Substitutions in a minibinder against a bacterial four helix bundle protein

The target, a bacterial four helix bundle protein: MAFDFEKLIVWRKTAELSEKVNEIVITFPANELYIVVSQFNRAADSISLNIVEGSTGQYAEFKKSLGYAFRSDMETVGCLHLALRRKYISDIGFEDLYKKCEEFLVMINALRKSLIKL

The starting binder, 81 residues long: MSDQETLQKLVDDLKKNNPNLTPDQKAFLKRQDEYVKAPDFDLSKVASAADLQILALSNDPEFADDVKFAKKVLDAVKKLQ

A model of the two together, with the target as the first chain:
């Protein structure tokens, strides 16, 4: 139904962001491999992972997993700020990924609200 | 003064009073400026962007000024509501 369709769309888009983050972080300085690169990949990957895991569970489990996805999205935004401040990514790359993260917060919150309604 | 004009003045003052912004601080203020100038101006969008900044960055002292800018915007939005 509309709920399942929305989960598929937000999952697909968050997986695409994970791929893009993975492509970008390979250009970061080698001394960041186990610091910023690791943190950024983990945060971005966790958004889609938590959406998928919650979608296989019951209402309460999905609501909890969407909370984890929300936190992962915020961590990804934090990593974007760090990467931009340290000039590891361009202004254009930052804006593209930041806008995606904003969209995910809206989608995740809308899904969470629909689960609270009942 | 309209809500839009009030927030525009605040964003302009933040840029003026902080001439040595980092790239990510410039990005935040640019984004707020875009939302404030939008023909479909939406006060809640300005507030949501400020909330995101606070939530994403509050635990890192390196970003204390970013959080401070966002709190000033959020406080201004609260006074308009």
């Amino acid at each position: 139904m509309a709920f399942d369709f929305e989960k598929l769309i937000v999952w697909r888009k968050t997986a695409e962001l994970s791929e893009k983050v993975n492509e970008i972080v390979i250009t970061f300085p080698a001394n960041e491999l186990y610091i910023v690169v690791s943190q950024f990949n983990r945060a971005a990957d966790s958004i889609s992972l938590n959406i998928v895991e919650g979608s296989t569970g019951q209402y309460a489990e999905f609501k909890k997993s969407l909370g984890y996805a929300f936190r992962s999205d915020m961590e990804t935004v934090g990593c974007l700020h760090l990467a931009l401040r340290r000039k590891y990514i361009s202004d254009i790359g930052f804006e593209d990924l930041y806008k995606k993260c904003e969209e995910f917060l809206v989608m995740i919150n809308a899904l969470r609200k629909s689960l609270i309604k009942l | 003064m309209s809500d839009q004009e009030t927030l525009q003045k605040l964003v302009d003052d933040l840029k003026k009073n902080n001439p040595n912004l980092t790239p990510d601080q410039k990005a935040f203020l640019k984004r707020q400026d875009e939302y404030v100038k939008a023909p479909d101006f939406d006060l809640s969008k300005v507030a949501s962007a400020a909330d995101l900044q606070i939530l994403a960055l509050s635990n890192d002292p390196e970003f204390a000024d970013d959080v401070k800018f966002a709190k000033k915007v959020l406080d201004a939005v609260k006074k308009l509501q």

The site lies on the target's helices. It combines nonpolar and aromatic side chains (Met74, Val77, Leu82, Leu84, Phe94, Tyr98, Leu105) with His81, the basic Arg85 and Arg86, and the acidic Glu95 and Glu102. All structures and binding outcomes here come from computation, not measurement. Each step alters the parent sequence, meaning the best binder so far, and is judged against it.

Step 1. What do L52P and A56Y, both in binder helix 3, do together?

Result: They are predicted to weaken binding greatly. In the parent, Leu52 lies against target Met74, Val77, Tyr98, Glu102 and Leu105, and Ala56 against target Val77. The variant cannot be placed reliably. Proline may disrupt the helix and tyrosine may be too bulky, but their effects cannot be separated.

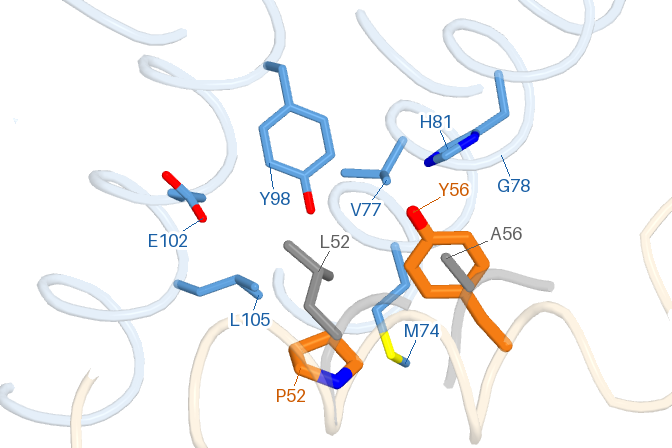
L52P and A56Y overlaid on the parent's pose, with old side chains gray, new ones orange, and target residues, including Met74, Val77 and Tyr98, blue. Dashes in these pictures mark polar contacts in a single prediction; a bond that most other predictions lack is treated as absent in the text.

Step 2. How does L57I, in the same helix, fare?

Result: The modelled interaction gets much weaker. Binder Leu57 rests on target His81, and with isoleucine no dependable complex emerges. The two side chains are equal in size, so the position of the branch probably matters.

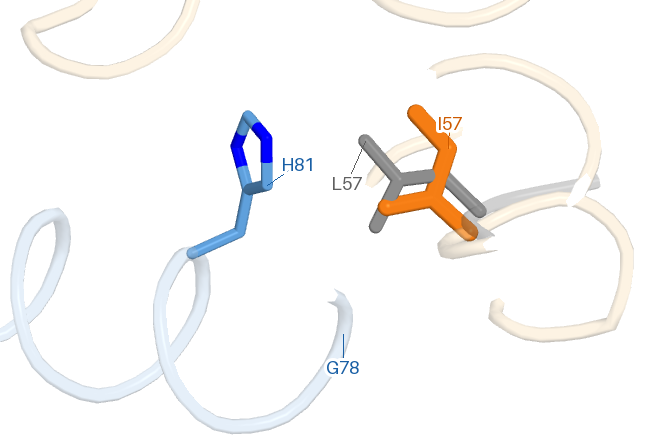
L57I overlaid on the parent's pose, near target Gly78 and His81.

Step 3. What follows from R31M in helix 2?

Result: The calculation strongly disfavors it. Binder Arg31 forms a salt bridge with target Glu95 and leans on target Tyr98. Methionine is long but uncharged, which may be why the variant finds no convincing placement.

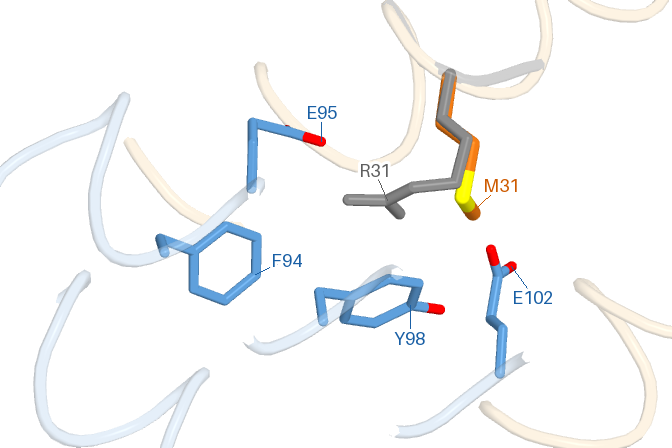
R31M overlaid on the parent's pose, near target Glu95 and Tyr98.

Step 4. What happens with T22E in a loop and D24H in the adjoining helix 2?

Result: Predicted binding falls sharply. Binder Thr22 hydrogen-bonds to target Arg85, while binder Asp24 pairs with that arginine's charge and hydrogen-bonds to target His81. The variant's position is uncertain. Larger side chains may upset this polar cluster, though neither can be blamed alone.

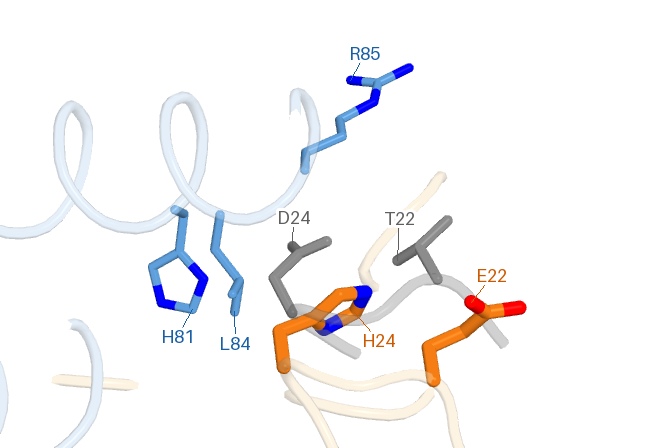
T22E and D24H with target His81, Leu84 and Arg85.

Step 5. What is the effect of R31K?

Result: It is predicted to weaken binding severely. No reliable complex is found even though the positive charge remains. Charge alone therefore seems insufficient, and arginine's reach and flat guanidinium group may be what let it engage target Glu95 and Tyr98 together.

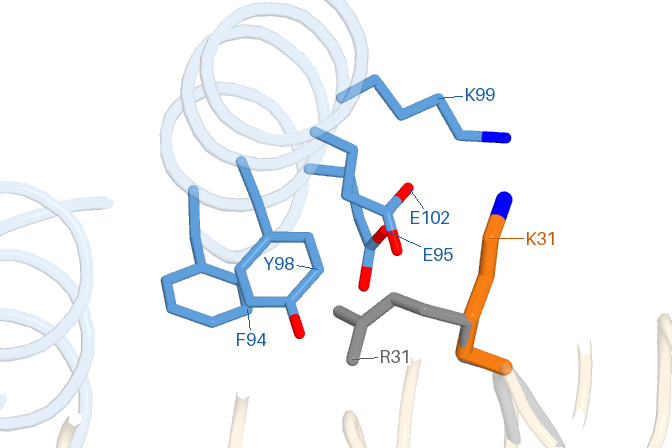
R31K overlaid on the parent's pose, near target Glu95, Tyr98 and Lys99.

Step 6. How do P23I and D24S, at the start of helix 2, compare with the parent sequence?

Result: The pair is heavily disfavored by the calculation. Binder Pro23 sits against target Leu84, and binder Asp24 engages target His81, Leu84 and Arg85. The variant has no trustworthy placement, and either substitution, or both, could be responsible.

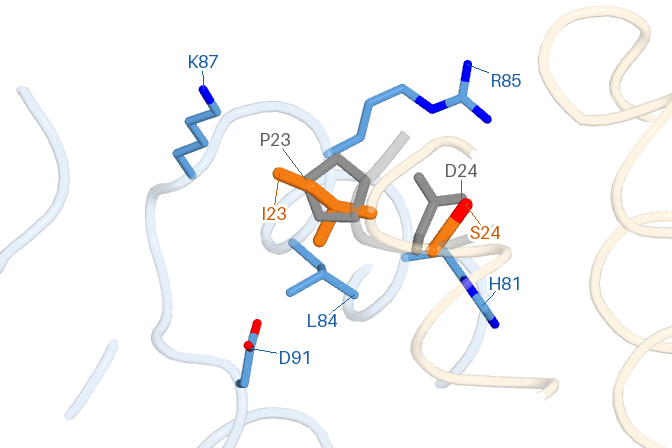
P23I and D24S with target His81, Leu84 and Arg85.

Step 7. What does L57M do?

Result: The modelled interaction becomes far weaker. With methionine replacing the leucine that meets target His81, the binder cannot be positioned with confidence. Taken with L57I, this suggests that leucine's shape counts as well as its nonpolar character.

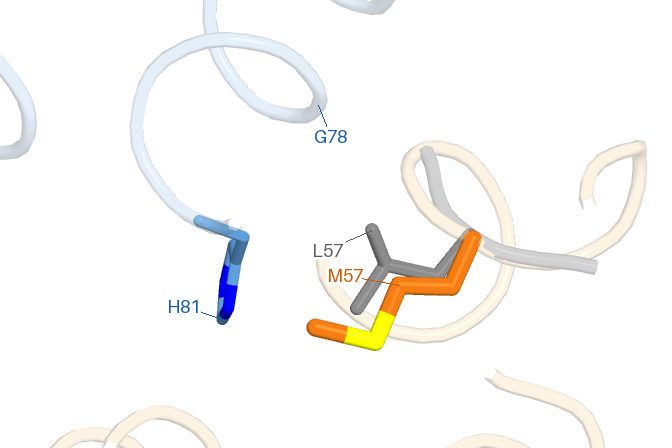
L57M overlaid on the parent's pose, beside target Gly78 and His81.

Step 8. What comes of combining D24S with the loop substitution D60N?

Result: The pair is predicted to strengthen binding, and the variant becomes the parent sequence. Binder Ser24 keeps the hydrogen bond to target His81 but gives up aspartate's salt bridge to target Arg85. That arginine also parts from binder Thr22 and Asp66, and forms a salt bridge with binder Glu62. Binder Asn60 grazes target Leu82, where Asp60 had no lasting contact.

Removing two negative charges may let Arg85 settle on a better-placed partner, but neither substitution is tested alone. Since step 6 also contains D24S, either P23I does the harm there or D60N supplies the benefit here, or both.

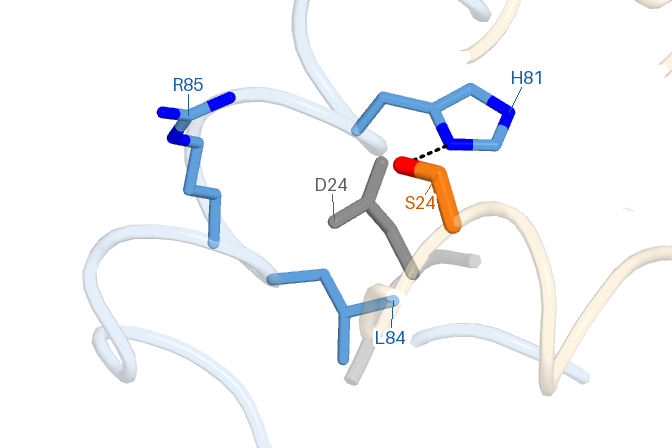
D24S with target His81, Leu84 and Arg85.

Step 9. How do A49L in helix 3 and K71Q in helix 4 affect the design?

Result: Predicted binding is essentially unchanged, and neither is kept. Binder Leu49 presses on target Tyr98 and Glu102, which alanine only brushed, while binder position 71 stays out of contact. Meanwhile binder Leu52 loses target Tyr98, and binder Lys30 replaces Arg31 in the salt bridge to target Glu95. The gains and losses may cancel.

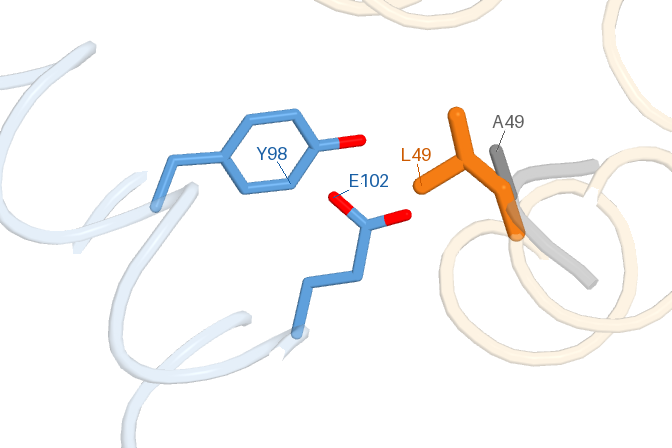
A49L with target Tyr98 and Glu102.

Step 10. What about Q53E in helix 3?

Result: The calculation disfavors it by a wide margin. Binder Glu53 keeps glutamine's hydrogen bond to target His81 and adds one to target Tyr98, but binder Glu62 loses its salt bridge to target Arg86. That loss, or the cost of partly burying a charge, may outweigh the added bond.

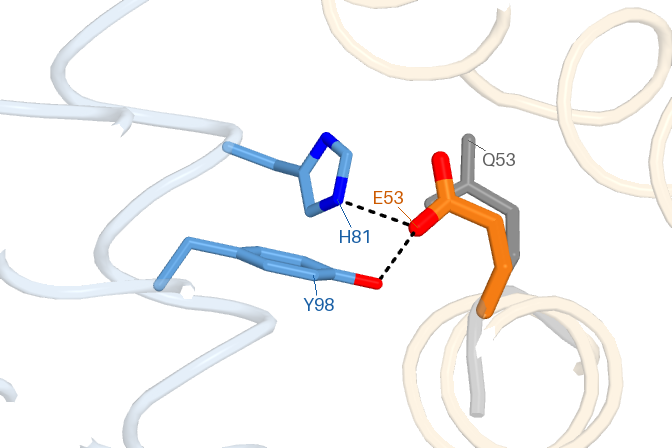
Q53E with target His81 and Tyr98.

Step 11. What do E34K and Y35H in helix 2 bring?

Result: The modelled interaction gets much weaker. Binder Tyr35 hydrogen-bonds to target Glu102, whereas the shorter histidine makes no persistent contact. Binder position 34 has none before or after. The lost bond is a plausible cause, though the charge reversal at 34 could contribute.

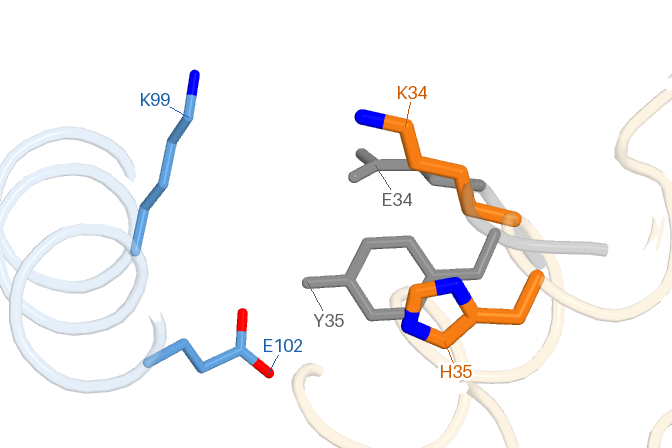
E34K and Y35H with target Lys99 and Glu102.

Step 12. How does the design respond to D51E in helix 3?

Result: Binding is predicted to weaken greatly. Binder Asp51 has no stable contact with the target, yet lengthening it leaves the complex poorly defined. The contacts do not explain this outcome.

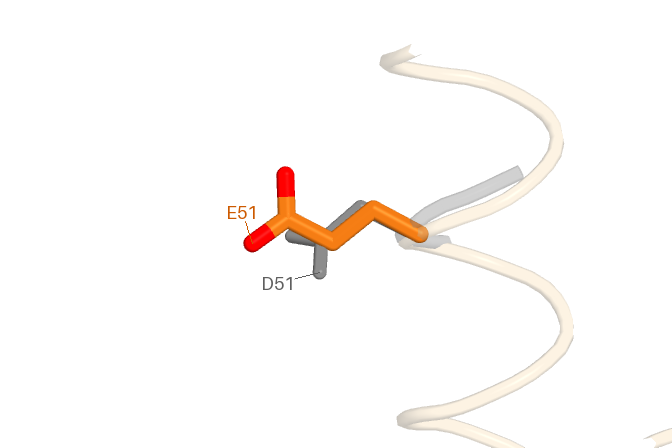
D51E, with no target residue near enough to be drawn.

Step 13. What does R31K do in the parent sequence that carries D24S and D60N?

Result: It is again strongly disfavored by the calculation. Binder Arg31 still engages target Glu95 and Tyr98 in this parent, and lysine again yields no credible arrangement. This supports a role for arginine's geometry.

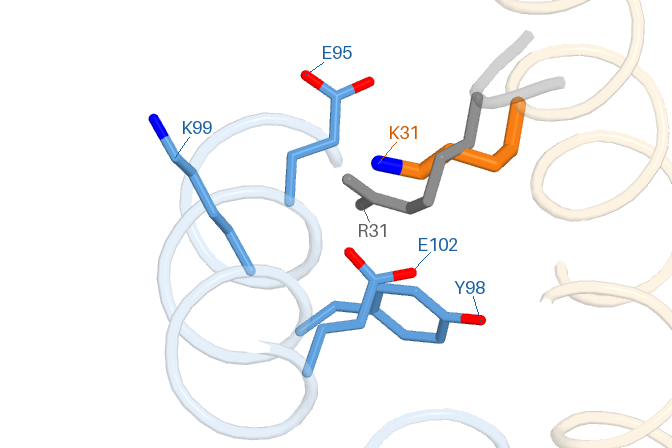
R31K with target Glu95, Tyr98, Lys99 and Glu102.

Step 14. What is the outcome of E62N, in the loop after helix 3?

Result: Predicted binding drops steeply. Binder Glu62 forms salt bridges with target Arg85 and Arg86, and the variant cannot be placed reliably. A shorter, neutral asparagine presumably cannot hold this basic patch.

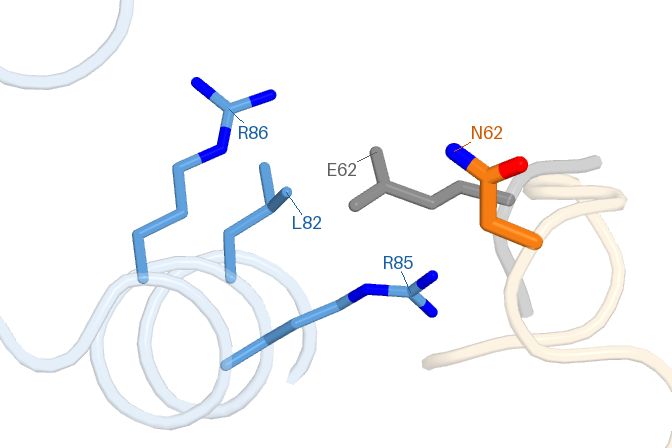
E62N overlaid on the parent's pose, near target Leu82, Arg85 and Arg86.

Step 15. How does L52I fare?

Result: The modelled interaction gets stronger, and L52I joins the parent sequence. Binder Ile52 retains leucine's contacts with target Met74, Tyr98 and Leu105 but leaves target Val77 and Glu102. It may fit the nonpolar patch better while crowding the charged glutamate less, so touching more residues need not be an advantage.

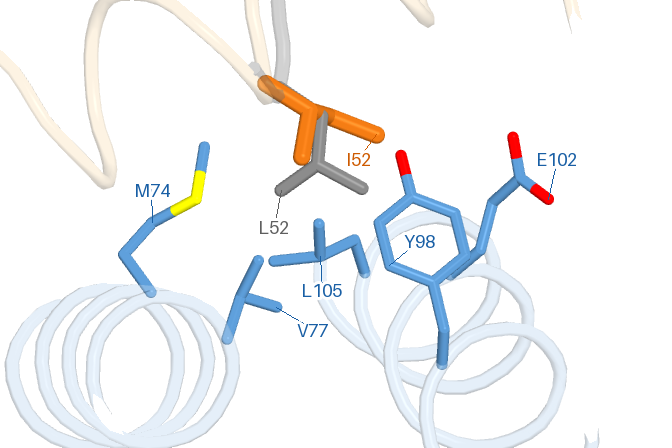
L52I with target Met74, Val77, Tyr98, Glu102 and Leu105.

Step 16. What happens with A56N?

Result: It is predicted to weaken binding drastically. Binder Ala56 tucks against target Val77, and with asparagine no clear binding position emerges. The spot probably suits a small nonpolar side chain, which also fits the result with A56Y in step 1.

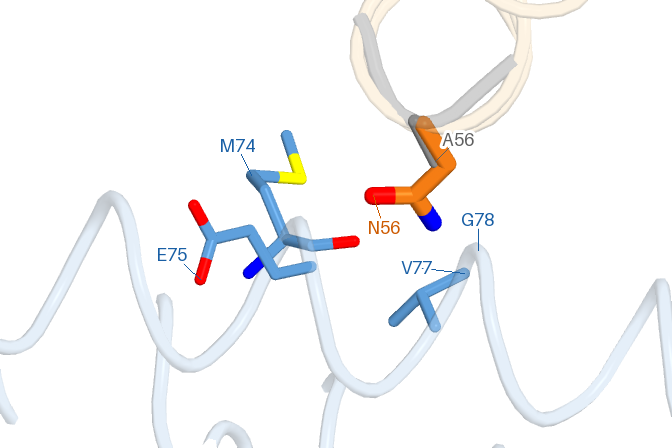
A56N overlaid on the parent's pose, near target Met74, Val77 and Gly78.

Step 17. What follows from E62Q?

Result: The calculation heavily disfavors it. Binder Glu62 has salt bridges to target Arg85 and Arg86, plus a backbone hydrogen bond with Arg85. The variant sits differently on the target, and its Gln62 makes no lasting contact. Since glutamine matches glutamate in length, the missing charge is the likely problem for both E62Q and E62N.

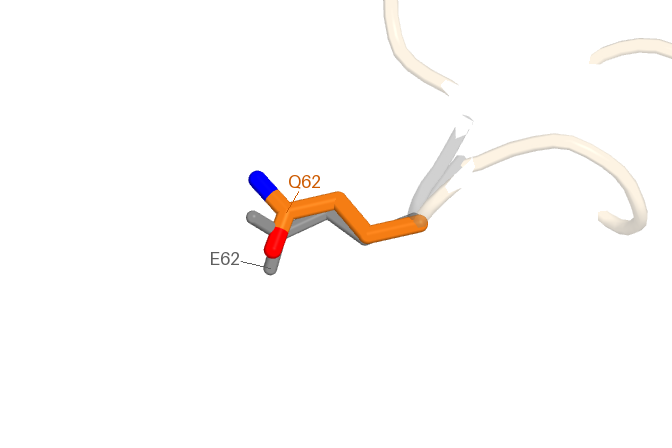
E62Q with the parent binder overlaid on the new pose, and no target residue near enough to be drawn.

Step 18. What do T22P and Q53N do together?

Result: The modelled interaction gets weaker. Binder Pro22 loses threonine's faint contact with target Arg85. Binder Asn53 hydrogen-bonds to and rests on target Tyr98, whereas Gln53 bonded to target His81. Binder Ser24 also loses its bond to His81, and binder Ile52 its contact with Tyr98. Binder Pro23 and Ser24 newly touch target Asp91 and Phe94, respectively, and binder Lys30 takes target Glu95 from Arg31. The new contacts apparently fail to make up for those lost, though each substitution's share is unknown.

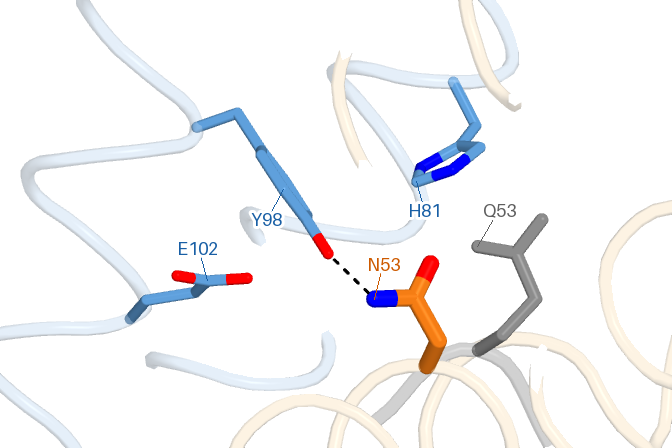
Q53N with target His81, Tyr98 and Glu102.

Step 19. What is the effect of the loop substitution F63H?

Result: Binding is predicted to become far weaker. Binder Phe63 lies against target His81, Leu82 and Arg85, and histidine keeps only His81 and Leu82. Binder Glu62 also loses its packing and salt bridge with Arg85, while target Glu95 passes from binder Arg31 to Lys30. The larger, less polar phenyl ring may help hold Arg85 where Glu62 can reach it.

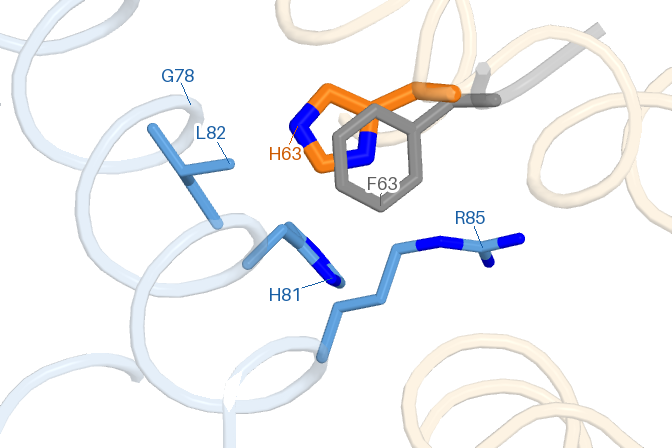
F63H with target Gly78, His81, Leu82 and Arg85.

The best design overall carries D24S and D60N from step 8 and L52I from step 15. The calculation favors it greatly over the start and models its interface with confidence.

Its sequence is: MSDQETLQKLVDDLKKNNPNLTPSQKAFLKRQDEYVKAPDFDLSKVASAADIQILALSNNPEFADDVKFAKKVLDAVKKLQ

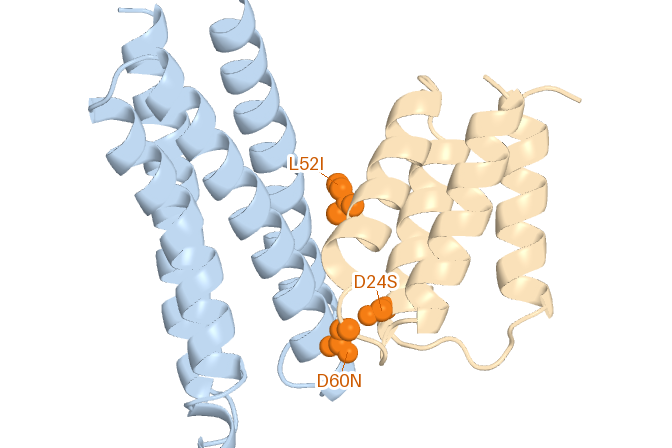
The whole final complex, with the target pale blue, the binder pale orange, and side chains that differ from the start shown as orange spheres.

At the target's basic patch, Arg85 and Arg86, the predictions favor a negatively charged glutamate at binder position 62 with phenylalanine beside it at 63. Around target His81 they favor neutral hydrogen-bonding side chains, binder Gln53 and Ser24 (the latter in company with Asn60), along with leucine at 57. On the nonpolar surface they favor binder Ile52 against target Met74, Tyr98 and Leu105, and the small binder Ala56 against target Val77. At the acidic end they favor binder Arg31 for target Glu95 and, less certainly, binder Tyr35 for target Glu102. Binder Pro23, Ala27 and Leu55 cover target Leu84, Phe94 and Met74, respectively, though none is tested alone.

The predictions argue against neutralizing binder position 62, adding a negative charge at 53, enlarging 56 or putting histidine at 63. They also warn against assuming that a similar side chain is a safe one: R31K, L57I, L57M and D51E are all predicted to weaken binding greatly, while the equally modest L52I is predicted to strengthen it.